Side-chain swaps in a minibinder against a fungal hydrolase domain

The target is a phospholipase/carboxylesterase/thioesterase domain-containing protein from Sordariomycetes fungi, and its sequence may cover just one domain.

Target sequence: MGRPPTTQDFLPILPSHPAYRPPPNSPPPTTCEPWITLIPPPSPPIRAILILLHGLGDTERPFAHVARNLSLPGVFCISLRGVSRLPSFLLPPGPADPSGQGGPEGFHWGDDLKFSAKGLDDDPGFAKAREWIVEKVIGQVLVGECKFEWGEVMMFGFGQGGSVALGVARGLEVSARVVDVTEGEKKDVNKRRTLKGVVSIGGALPPSMVPSVSARLKAKVPVLVCCGRQSQAVDEDAVDTLEEEFEKVKVVRWNKPDDGMPQNRDEMLPVMEWFADRLRGPSPWV

The site includes a short, largely hydrophobic helix (Ser88 to Leu90), the following loop (Leu91 to Gly94), a loop from Phe115 to Asp122, and nearby Leu56, Gly57 and Gln232. An 87-residue minibinder meets it mainly through its own helices 2 and 4.

Starting binder: MSRMERVFADPRATLVDKFLFLALLAQEIFRNPDEALVEDLGRGIDRFAELAKGAPRFTTSLRTLFGMLERRYPTIKRNVAAARARR

The two are predicted to dock like this:
């Protein structure tokens, strides 16, 4: 059972955030915002961590609002800022952020922005995002310092953020076999770190994050994917891939055509039911 | 022929090339407010939207970025009008 994380727990990892670029000669930061936004639950005790990943071109702020509106009992929410900045020419001119902080900014999770004759690559690689989330946010801070278990962490992502959430969760459950050639034995070095759950809104598992190991087991993490009726991102092939890689996949197709965030009770209901199922009370003996 | 019309008429310009041109044009307008450029941007946005409807390679990421530009156009137009009024 981990302790609630604080700003101080995250300050040491801020310099490793790939998009963190403080002005020259700046004093050490005293807050982890806006890179890492903490949204504690309305009431203790802490039962789970929920990491929220925004979509391409967005920021951590809208998902901080989503976290507050979800108001999940005992769930400590963390809204992360994307690991890569959009180039300035892709940020359409407009009024400054209504909060009064800086000009327009937009972030993403890809290692770069890859333009090709076919379009803007939906799978540019997510190694920077995976390393930041897995090694720094979860591994070093939540597990290492705050003493949470991997199975106490959930992820919620929109679009590209959903794709990253799925890919991170899948990669945490890759079994590796180590063959001791001197003795001819096989040792199964299981690095299975099963998350509590993953929600993806309109994001599919990126091909670059599908394990290449031919003799692998499906990931056990429960997965919810929500999408519109005409979703191009979560098509039949995307669902087939999810079912090949994960044991427990639920797909909800909303009555709307697009993959937008849920906007009404009918769209929210399956999400809240899924969370309720994930958050069923702990066993008294564990 | 405007720069936008030249880019969109060029058979070698991909859908991505056309989008990148529009993004750069919007940034140029921000630095150098000009009513003719705003009109050119508006026409370019409309043309791109039509091309995207028929494009089998219109990726989710490109659609998202184009949507951001499209939603900002009214503000870009207002800013140019305001800059002209101050002259």
């Amino acid at each position: 059972m981990g302790r609630p994380p604080t700003t101080q727990d995250f300050l040491p990892i801020l310099p490793s955030h790939p998009a963190y670029r403080p002005p020259p000669n700046s004093p050490p930061p005293t807050t982890c915002e806006p890179w890492i936004t903490l949204i504690p639950p309305p009431s203790p005790p802490i039962r789970a961590i929920l990491i929220l990943l925004h979509g391409l071109g967005d920021t951590e702020r809208p998902f901080a609002h989503v976290a507050r509106n979800l108001s999940l009992p005992g769930v400590f929410c963390i809204s992360l800022r994307g690991v890569s900045r959009l180039p300035s020419f892709l940020l359409p001119p407009g009024p400054a952020d209504p909060s009064g902080q800086g000009g327009p900014e937009g972030f993403h999770w890809g290692d770069d922005l890859k333009f090709s004759a076919k379009g803007l690559d939906d799978d540019p690689g997510f190694a920077k995002a995976r390393e930041w989330i897995v090694e720094k946010v979860i591994g070093q801070v939540l597990v290492g310092e705050c003493k949470f278990e991997w199975g106490e962490v959930m992820m919620f992502g929109f679009g590209q953020g959903g794709s990253v959430a799925l890919g991170v969760a899948r990669g945490l459950e890759v079994s590796a076999r180590v063959v001791d050639v001197t003795e001819g034995e096989k040792k199964d070095v299981n690095k299975r770190r099963t998350l509590k759950g993953v929600v993806s809104i309109g994001g599919a598992l990126p091909p670059s994050m599908v394990p290449s190991v031919s003799a692998r087991l499906k990931a056990k993490v429960p997965v919810l994917v929500c999408c519109g009726r005409q979703s191009q991102a979560v098509d039949e092939d995307a669902v087939d891939t999810l079912e090949e890689e994960f044991e427990k996949v639920k797909v909800v197709r909303w009555n709307k055509p697009d993959d937008g965030m849920p906007q009404n009770r009918d769209e929210m209901l399956p999400v809240m039911e899924w969370f309720a199922d994930r958050l069923r009370g702990p066993s008294p003996w564990v | 022929m405007s720069r936008m019309e030249r880019v969109f008429a060029d058979p070698r310009a991909t859908l991505v090339d056309k989008f990148l041109f529009l993004a750069l044009l919007a940034q140029e307008i921000f630095r150098n407010p000009d009513e003719a450029l705003v009109e050119d941007l508006g026409r370019g946005i409309d043309r791109f939207a039509e091309l995207a409807k028929g494009a089998p390679r219109f990726t989710t990421s490109l659609r998202t970025l184009f949507g951001m530009l499209e939603r900002r156009y009214p503000t870009i137009k207002r800013n140019v009008a305001a800059a002209r009024a101050r002259r």

All structures and binding outcomes here are computed, not measured. Each variant makes one swap in the binder and is compared with the working design, the best so far.

Problem. Explain whether the p.Gln27Trp variant gains or loses predicted affinity compared with the working design.

Solution. It loses a great deal of predicted affinity. Gln27, in binder helix 2, lies against target Phe89, whereas the tryptophan variant has no reliable docked position. Another aromatic ring might seem a natural partner for phenylalanine, but the indole may be too bulky here.

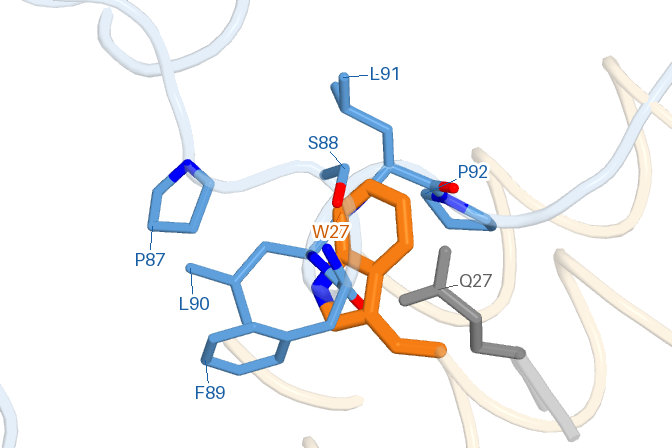
The p.Gln27Trp swap near target Phe89 and Leu91, overlaid on the earlier pose, with the old side chain gray, the new one orange and target residues blue. Each close-up shows one of several predicted models, with close polar atoms joined by dashes; the text follows the consensus of the predictions, so the two can differ.

Problem. What is the net effect on predicted binding of p.Ala23Leu?

Solution. A net loss is predicted. Ala23, a turn earlier in binder helix 2, also touches target Phe89. With leucine, the placement becomes uncertain, suggesting that the ring leaves room for little more than a methyl group.

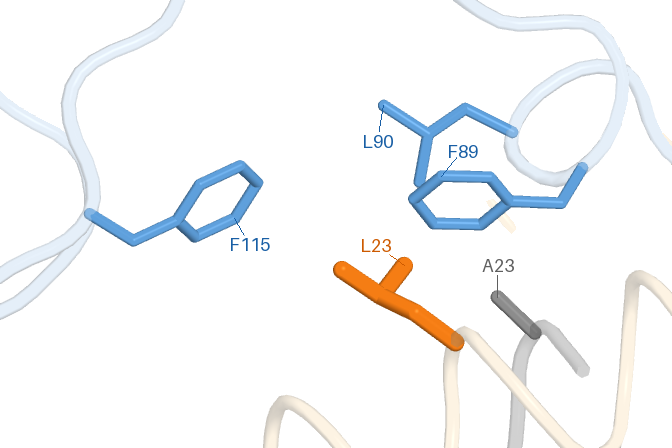
The p.Ala23Leu swap beside target Phe89, Leu90 and Phe115.

Problem. Does p.Val16Ser leave predicted affinity intact?

Solution. No, predicted affinity drops. Val16 of binder helix 2 rests on target Phe115 and Gly119, and the serine variant finds no dependable fit. A small hydroxyl side chain probably covers this nonpolar patch poorly.

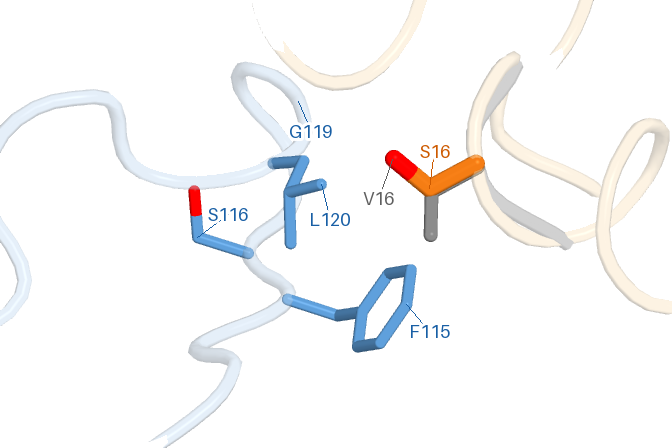
The p.Val16Ser swap beside target Phe115 and Gly119.

Problem. Consider p.Ala26Asn. Does it raise, lower or preserve predicted binding?

Solution. It lowers predicted binding. Ala26 in binder helix 2 only grazes target Pro93, yet asparagine leaves the docking in doubt. So light a contact explains little, though asparagine is less favorable in helices than alanine.

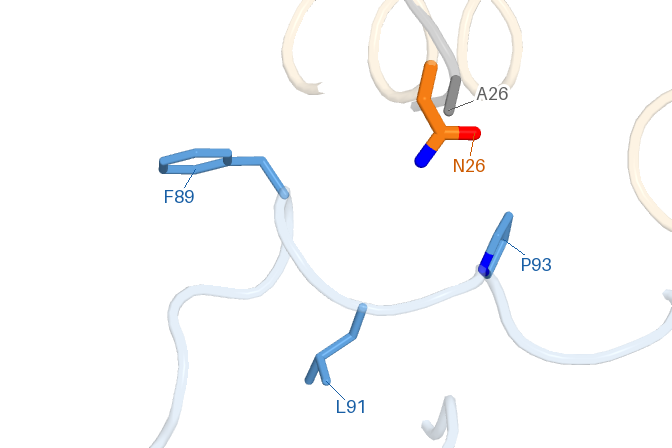
The p.Ala26Asn swap near target Phe89, Leu91 and Pro93.

Problem. Does p.Ile76Val tend to improve or spoil modelled binding?

Solution. It tends to spoil modelled binding. Ile76, in binder helix 4, leans on target Pro93, while valine yields no trustworthy complex. Being a carbon shorter, it may not reach the proline as well.

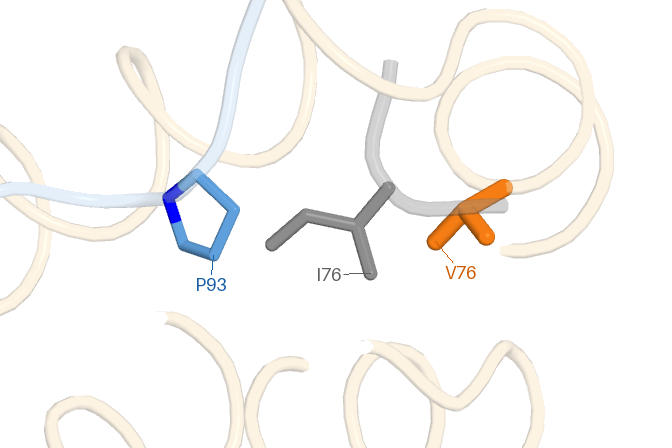
The p.Ile76Val swap beside target Pro93.

Problem. Does p.Arg63Thr reduce the binder's predicted affinity?

Solution. Yes, it reduces predicted affinity. Arg63 of binder helix 4 hydrogen-bonds to target Gln232. The threonine variant cannot be placed with confidence, and its side chain is probably too short to make that bond.

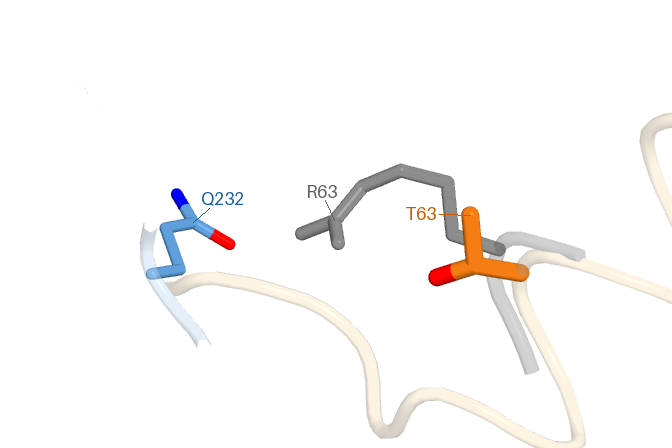
The p.Arg63Thr swap near target Gln232.

Problem. Explain whether p.Ala23Gln gains or loses predicted affinity.

Solution. It loses predicted affinity. The binder's alanine contact with target Phe89 again gives way to uncertain docking. Polar glutamine and nonpolar leucine both fare worse, which points to size as the shared difficulty.

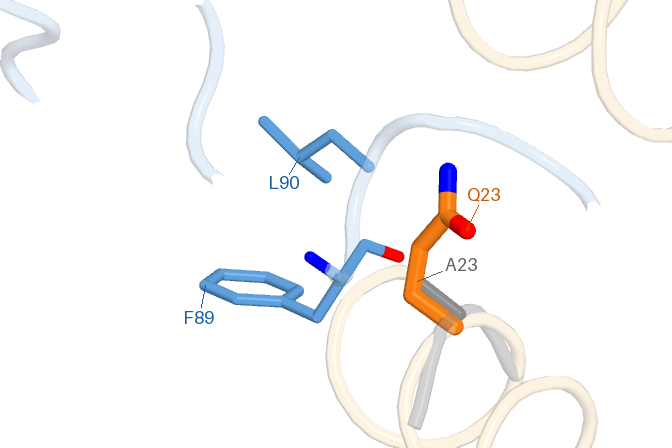
The p.Ala23Gln swap beside target Phe89 and Leu90.

Problem. What is the net effect of p.Thr60Lys on modelled binding?

Solution. A net loss in modelled binding. Thr60, early in binder helix 4, hydrogen-bonds through its backbone to target Asp122. Lysine offers an opposite charge to the aspartate, yet no convincing arrangement emerges. Perhaps the longer chain disturbs the close backbone approach.

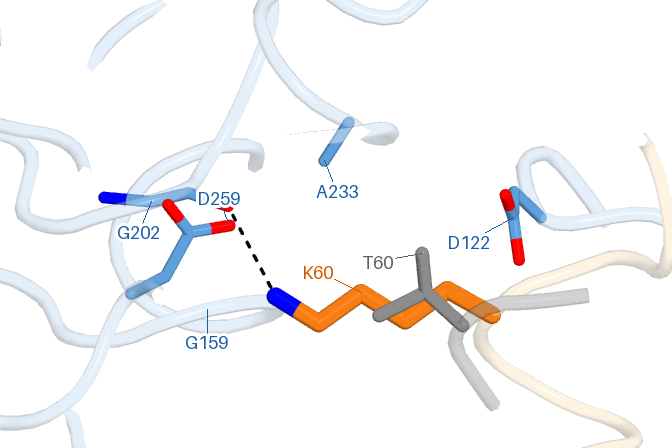
The p.Thr60Lys swap with target Asp122, Ala233 and Asp259.

Problem. Does p.Phe30His leave the expected affinity intact?

Solution. No, expected affinity falls. Phe30 of binder helix 2 covers target Pro93, but histidine leaves the complex poorly defined. Proline packs well against aromatic faces, and the smaller, more polar imidazole may be a weaker partner.

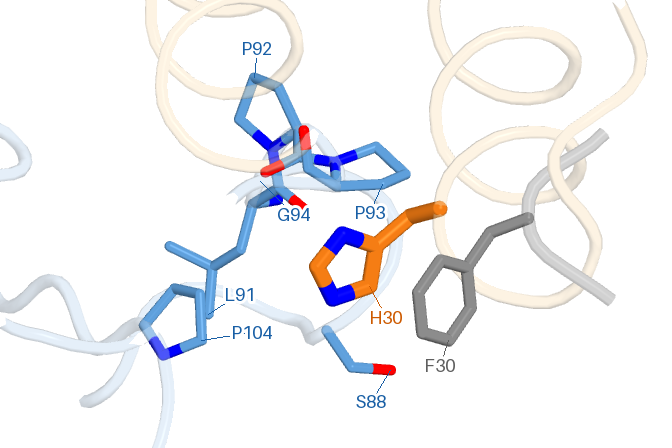
The p.Phe30His swap beside target Pro92, Pro93 and Gly94.

Problem. Consider p.Ile76Arg. Does it raise, lower or preserve computed binding?

Solution. It lowers computed binding. Where binder Ile76 touches target Pro93, arginine gives no settled fit. Together with the valine result, this suggests that the working design needs both nonpolar character and sufficient reach here.

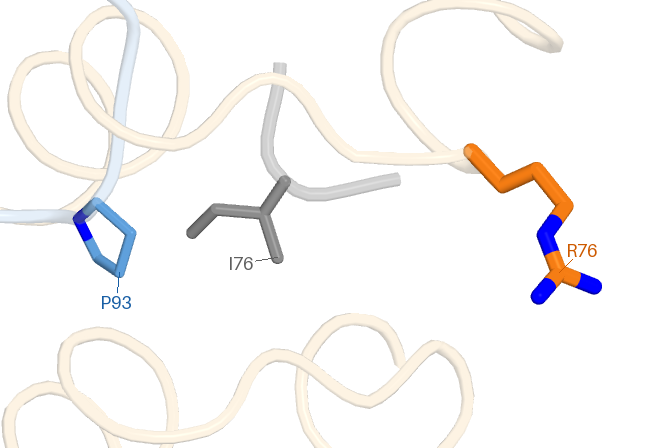
The p.Ile76Arg swap beside target Pro93.

Problem. Is p.Thr60Ile expected to improve or spoil binding?

Solution. It is expected to spoil it. The binder's backbone bond to target Asp122 can no longer be assessed, because the docking is unreliable. Isoleucine keeps threonine's branching but, like lysine, is larger and lacks the hydroxyl, so either difference could matter.

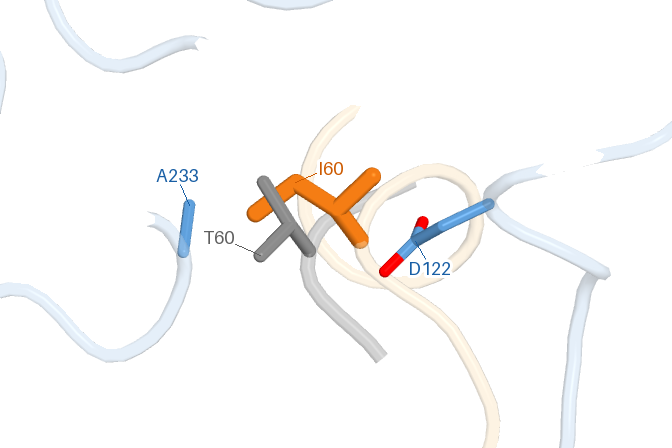
The p.Thr60Ile swap near target Asp122 and Ala233.

Problem. Does p.Glu70Gln reduce predicted affinity?

Solution. No, it raises predicted affinity greatly, and this variant becomes the working design. Neither side chain at this position in binder helix 4 makes lasting contact with the target. Elsewhere, binder Ala26 now packs against target Pro93, and binder Thr59 gains a backbone-to-backbone hydrogen bond with target Lys118 and contact with Asp122. Binder Phe19 loses its packing with target Leu90, as does binder Leu20 with Phe89 and Phe115. Removing a negative charge may act indirectly, but the contacts do not explain so large a gain.

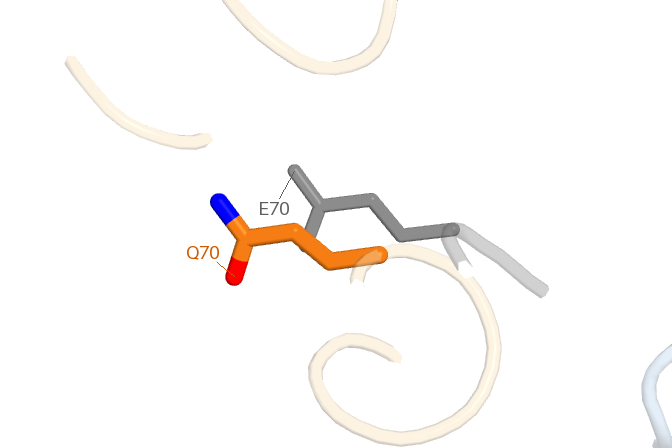
The p.Glu70Gln swap, with no target residue close enough to draw.

Problem. Explain whether p.Met68Arg gains or loses predicted affinity against the new working design.

Solution. Neither; predicted affinity is about the same, so methionine stays. Met68 in binder helix 4 touches target Gly57 and Pro92. In a different pose, arginine contacts Leu90 and Pro92 and hydrogen-bonds to the Leu90 backbone. The new interactions may simply offset the old.

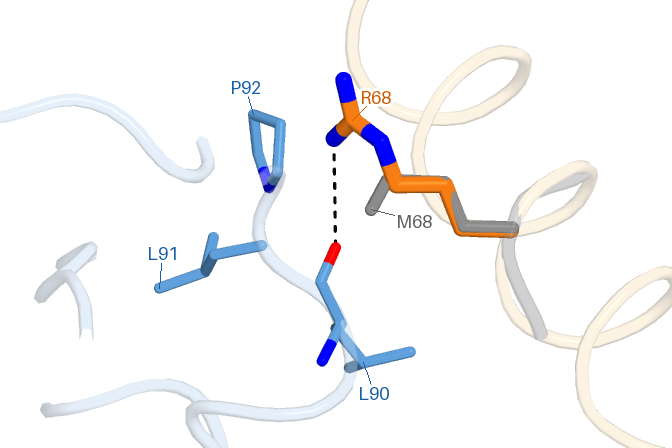
The p.Met68Arg swap near target Leu90, Leu91 and Pro92, with the old binder overlaid on the new pose.

Problem. What is the net effect on predicted binding of p.Arg57Glu?

Solution. A net gain is predicted, and the swap is kept alongside Gln70. Arg57, in a binder loop, only brushes target Lys118, whereas glutamate packs against it. Replacing like charges with opposite ones plausibly helps, although no salt bridge is established. Binder Leu20 regains target Phe115 and binder Leu65 gains Leu120, while binder Thr59 loses its backbone bond to Lys118 and its packing with Gly119 and Asp122.

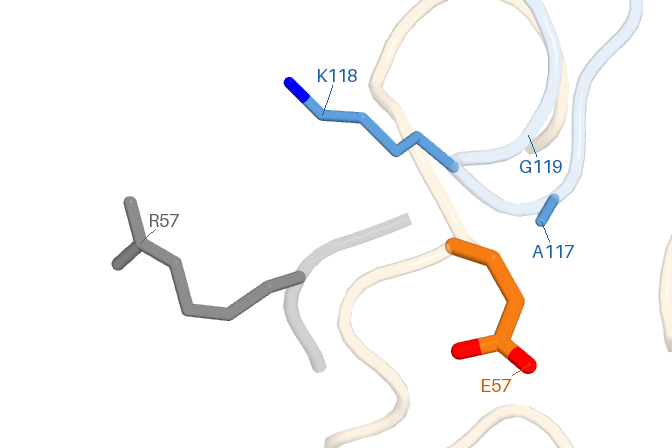
The p.Arg57Glu swap beside target Ala117, Lys118 and Gly119.

Problem. Does p.Phe19Gln leave modelled affinity intact?

Solution. No, modelled affinity drops sharply. Phe19 in binder helix 2 is only in marginal contact with target Leu90, and glutamine is equally marginal against Phe115. However, the binder shifts: its Thr59 and Leu65 lose their packing with target Leu120, and its Ile76 leaves Pro93. The ring may help hold the binder's helices in position, which would make it more important than its direct contact suggests.

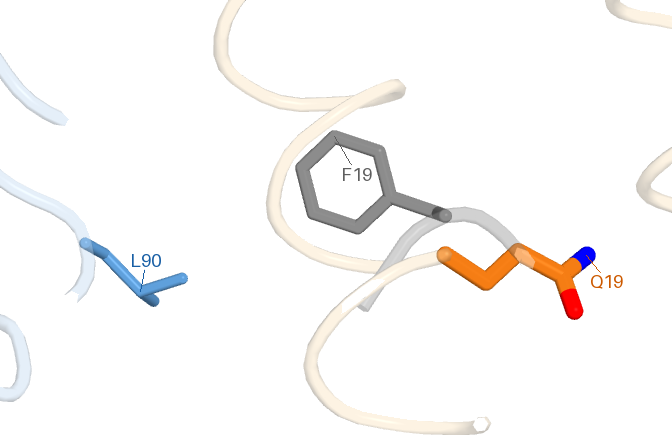
The p.Phe19Gln swap near target Leu90.

Problem. Consider p.Arg72Trp. Does it raise, lower or preserve predicted binding?

Solution. It raises predicted binding and is kept. Arg72 of binder helix 4 rests on target Pro92 and hydrogen-bonds to the backbone of Pro93 and Pro95. Tryptophan retains only the Pro92 contact, but its broad face probably suits the proline ring. Binder Phe19 now packs against target Leu90 and Phe115, and binder Ala23 against Phe89. Packing is lost between binder Met68 and target Pro92, and between binder Ala26 and Ile76 and target Pro93.

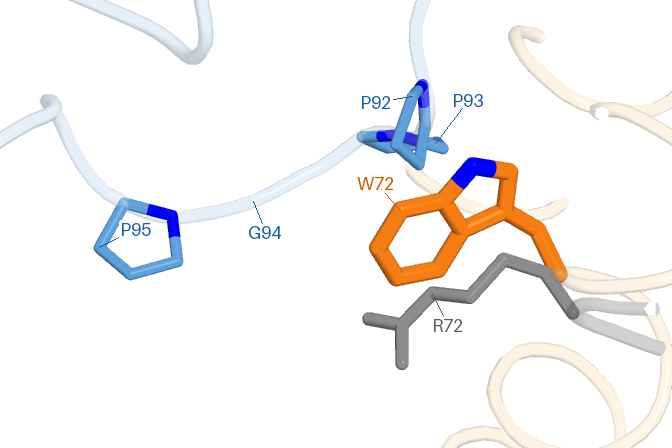
The p.Arg72Trp swap beside target residues Pro92 to Pro95.

The best design overall is p.Arg57Glu/p.Glu70Gln/p.Arg72Trp. It is predicted to bind far better than the start, with a confidently modelled interface.

Final binder: MSRMERVFADPRATLVDKFLFLALLAQEIFRNPDEALVEDLGRGIDRFAELAKGAPEFTTSLRTLFGMLQRWYPTIKRNVAAARARR

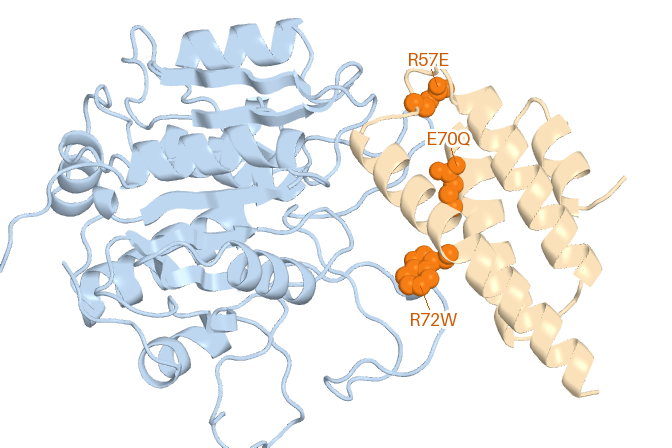
The whole final complex, with the target pale blue, the binder pale orange and the side chains that differ from the start as orange spheres.

The predictions favor a largely nonpolar binder helix 2, with Val16, Phe19, Leu20, Ala23 and Leu24 covering target Phe89, Leu90 and Phe115. Position 23 is best kept small, and Gln27 supplies hydrogen bonds to the target backbone at Phe89 and Leu91. Aromatic rings suit the target's prolines, with binder Phe30 on Pro93 and Trp72 on Pro92.

Along the target's other loop, the models favor acidic Glu57 beside Lys118, Thr59 and Leu65 against Leu120, and Thr60 and Ser61 hydrogen-bonding to Asp122. Binder Arg63 provides the reach to target Gln232, and neutral Gln70 is preferred to glutamate despite lying off the interface.

The predictions discourage extra bulk at binder positions 23, 27 and 60, more polar replacements at 16, 19, 26 and 30, a short side chain at 63, and valine or arginine at 76. Apart from position 19, these warnings come from the starting design, whose docking is easily unsettled, so they may not all carry over to the final one.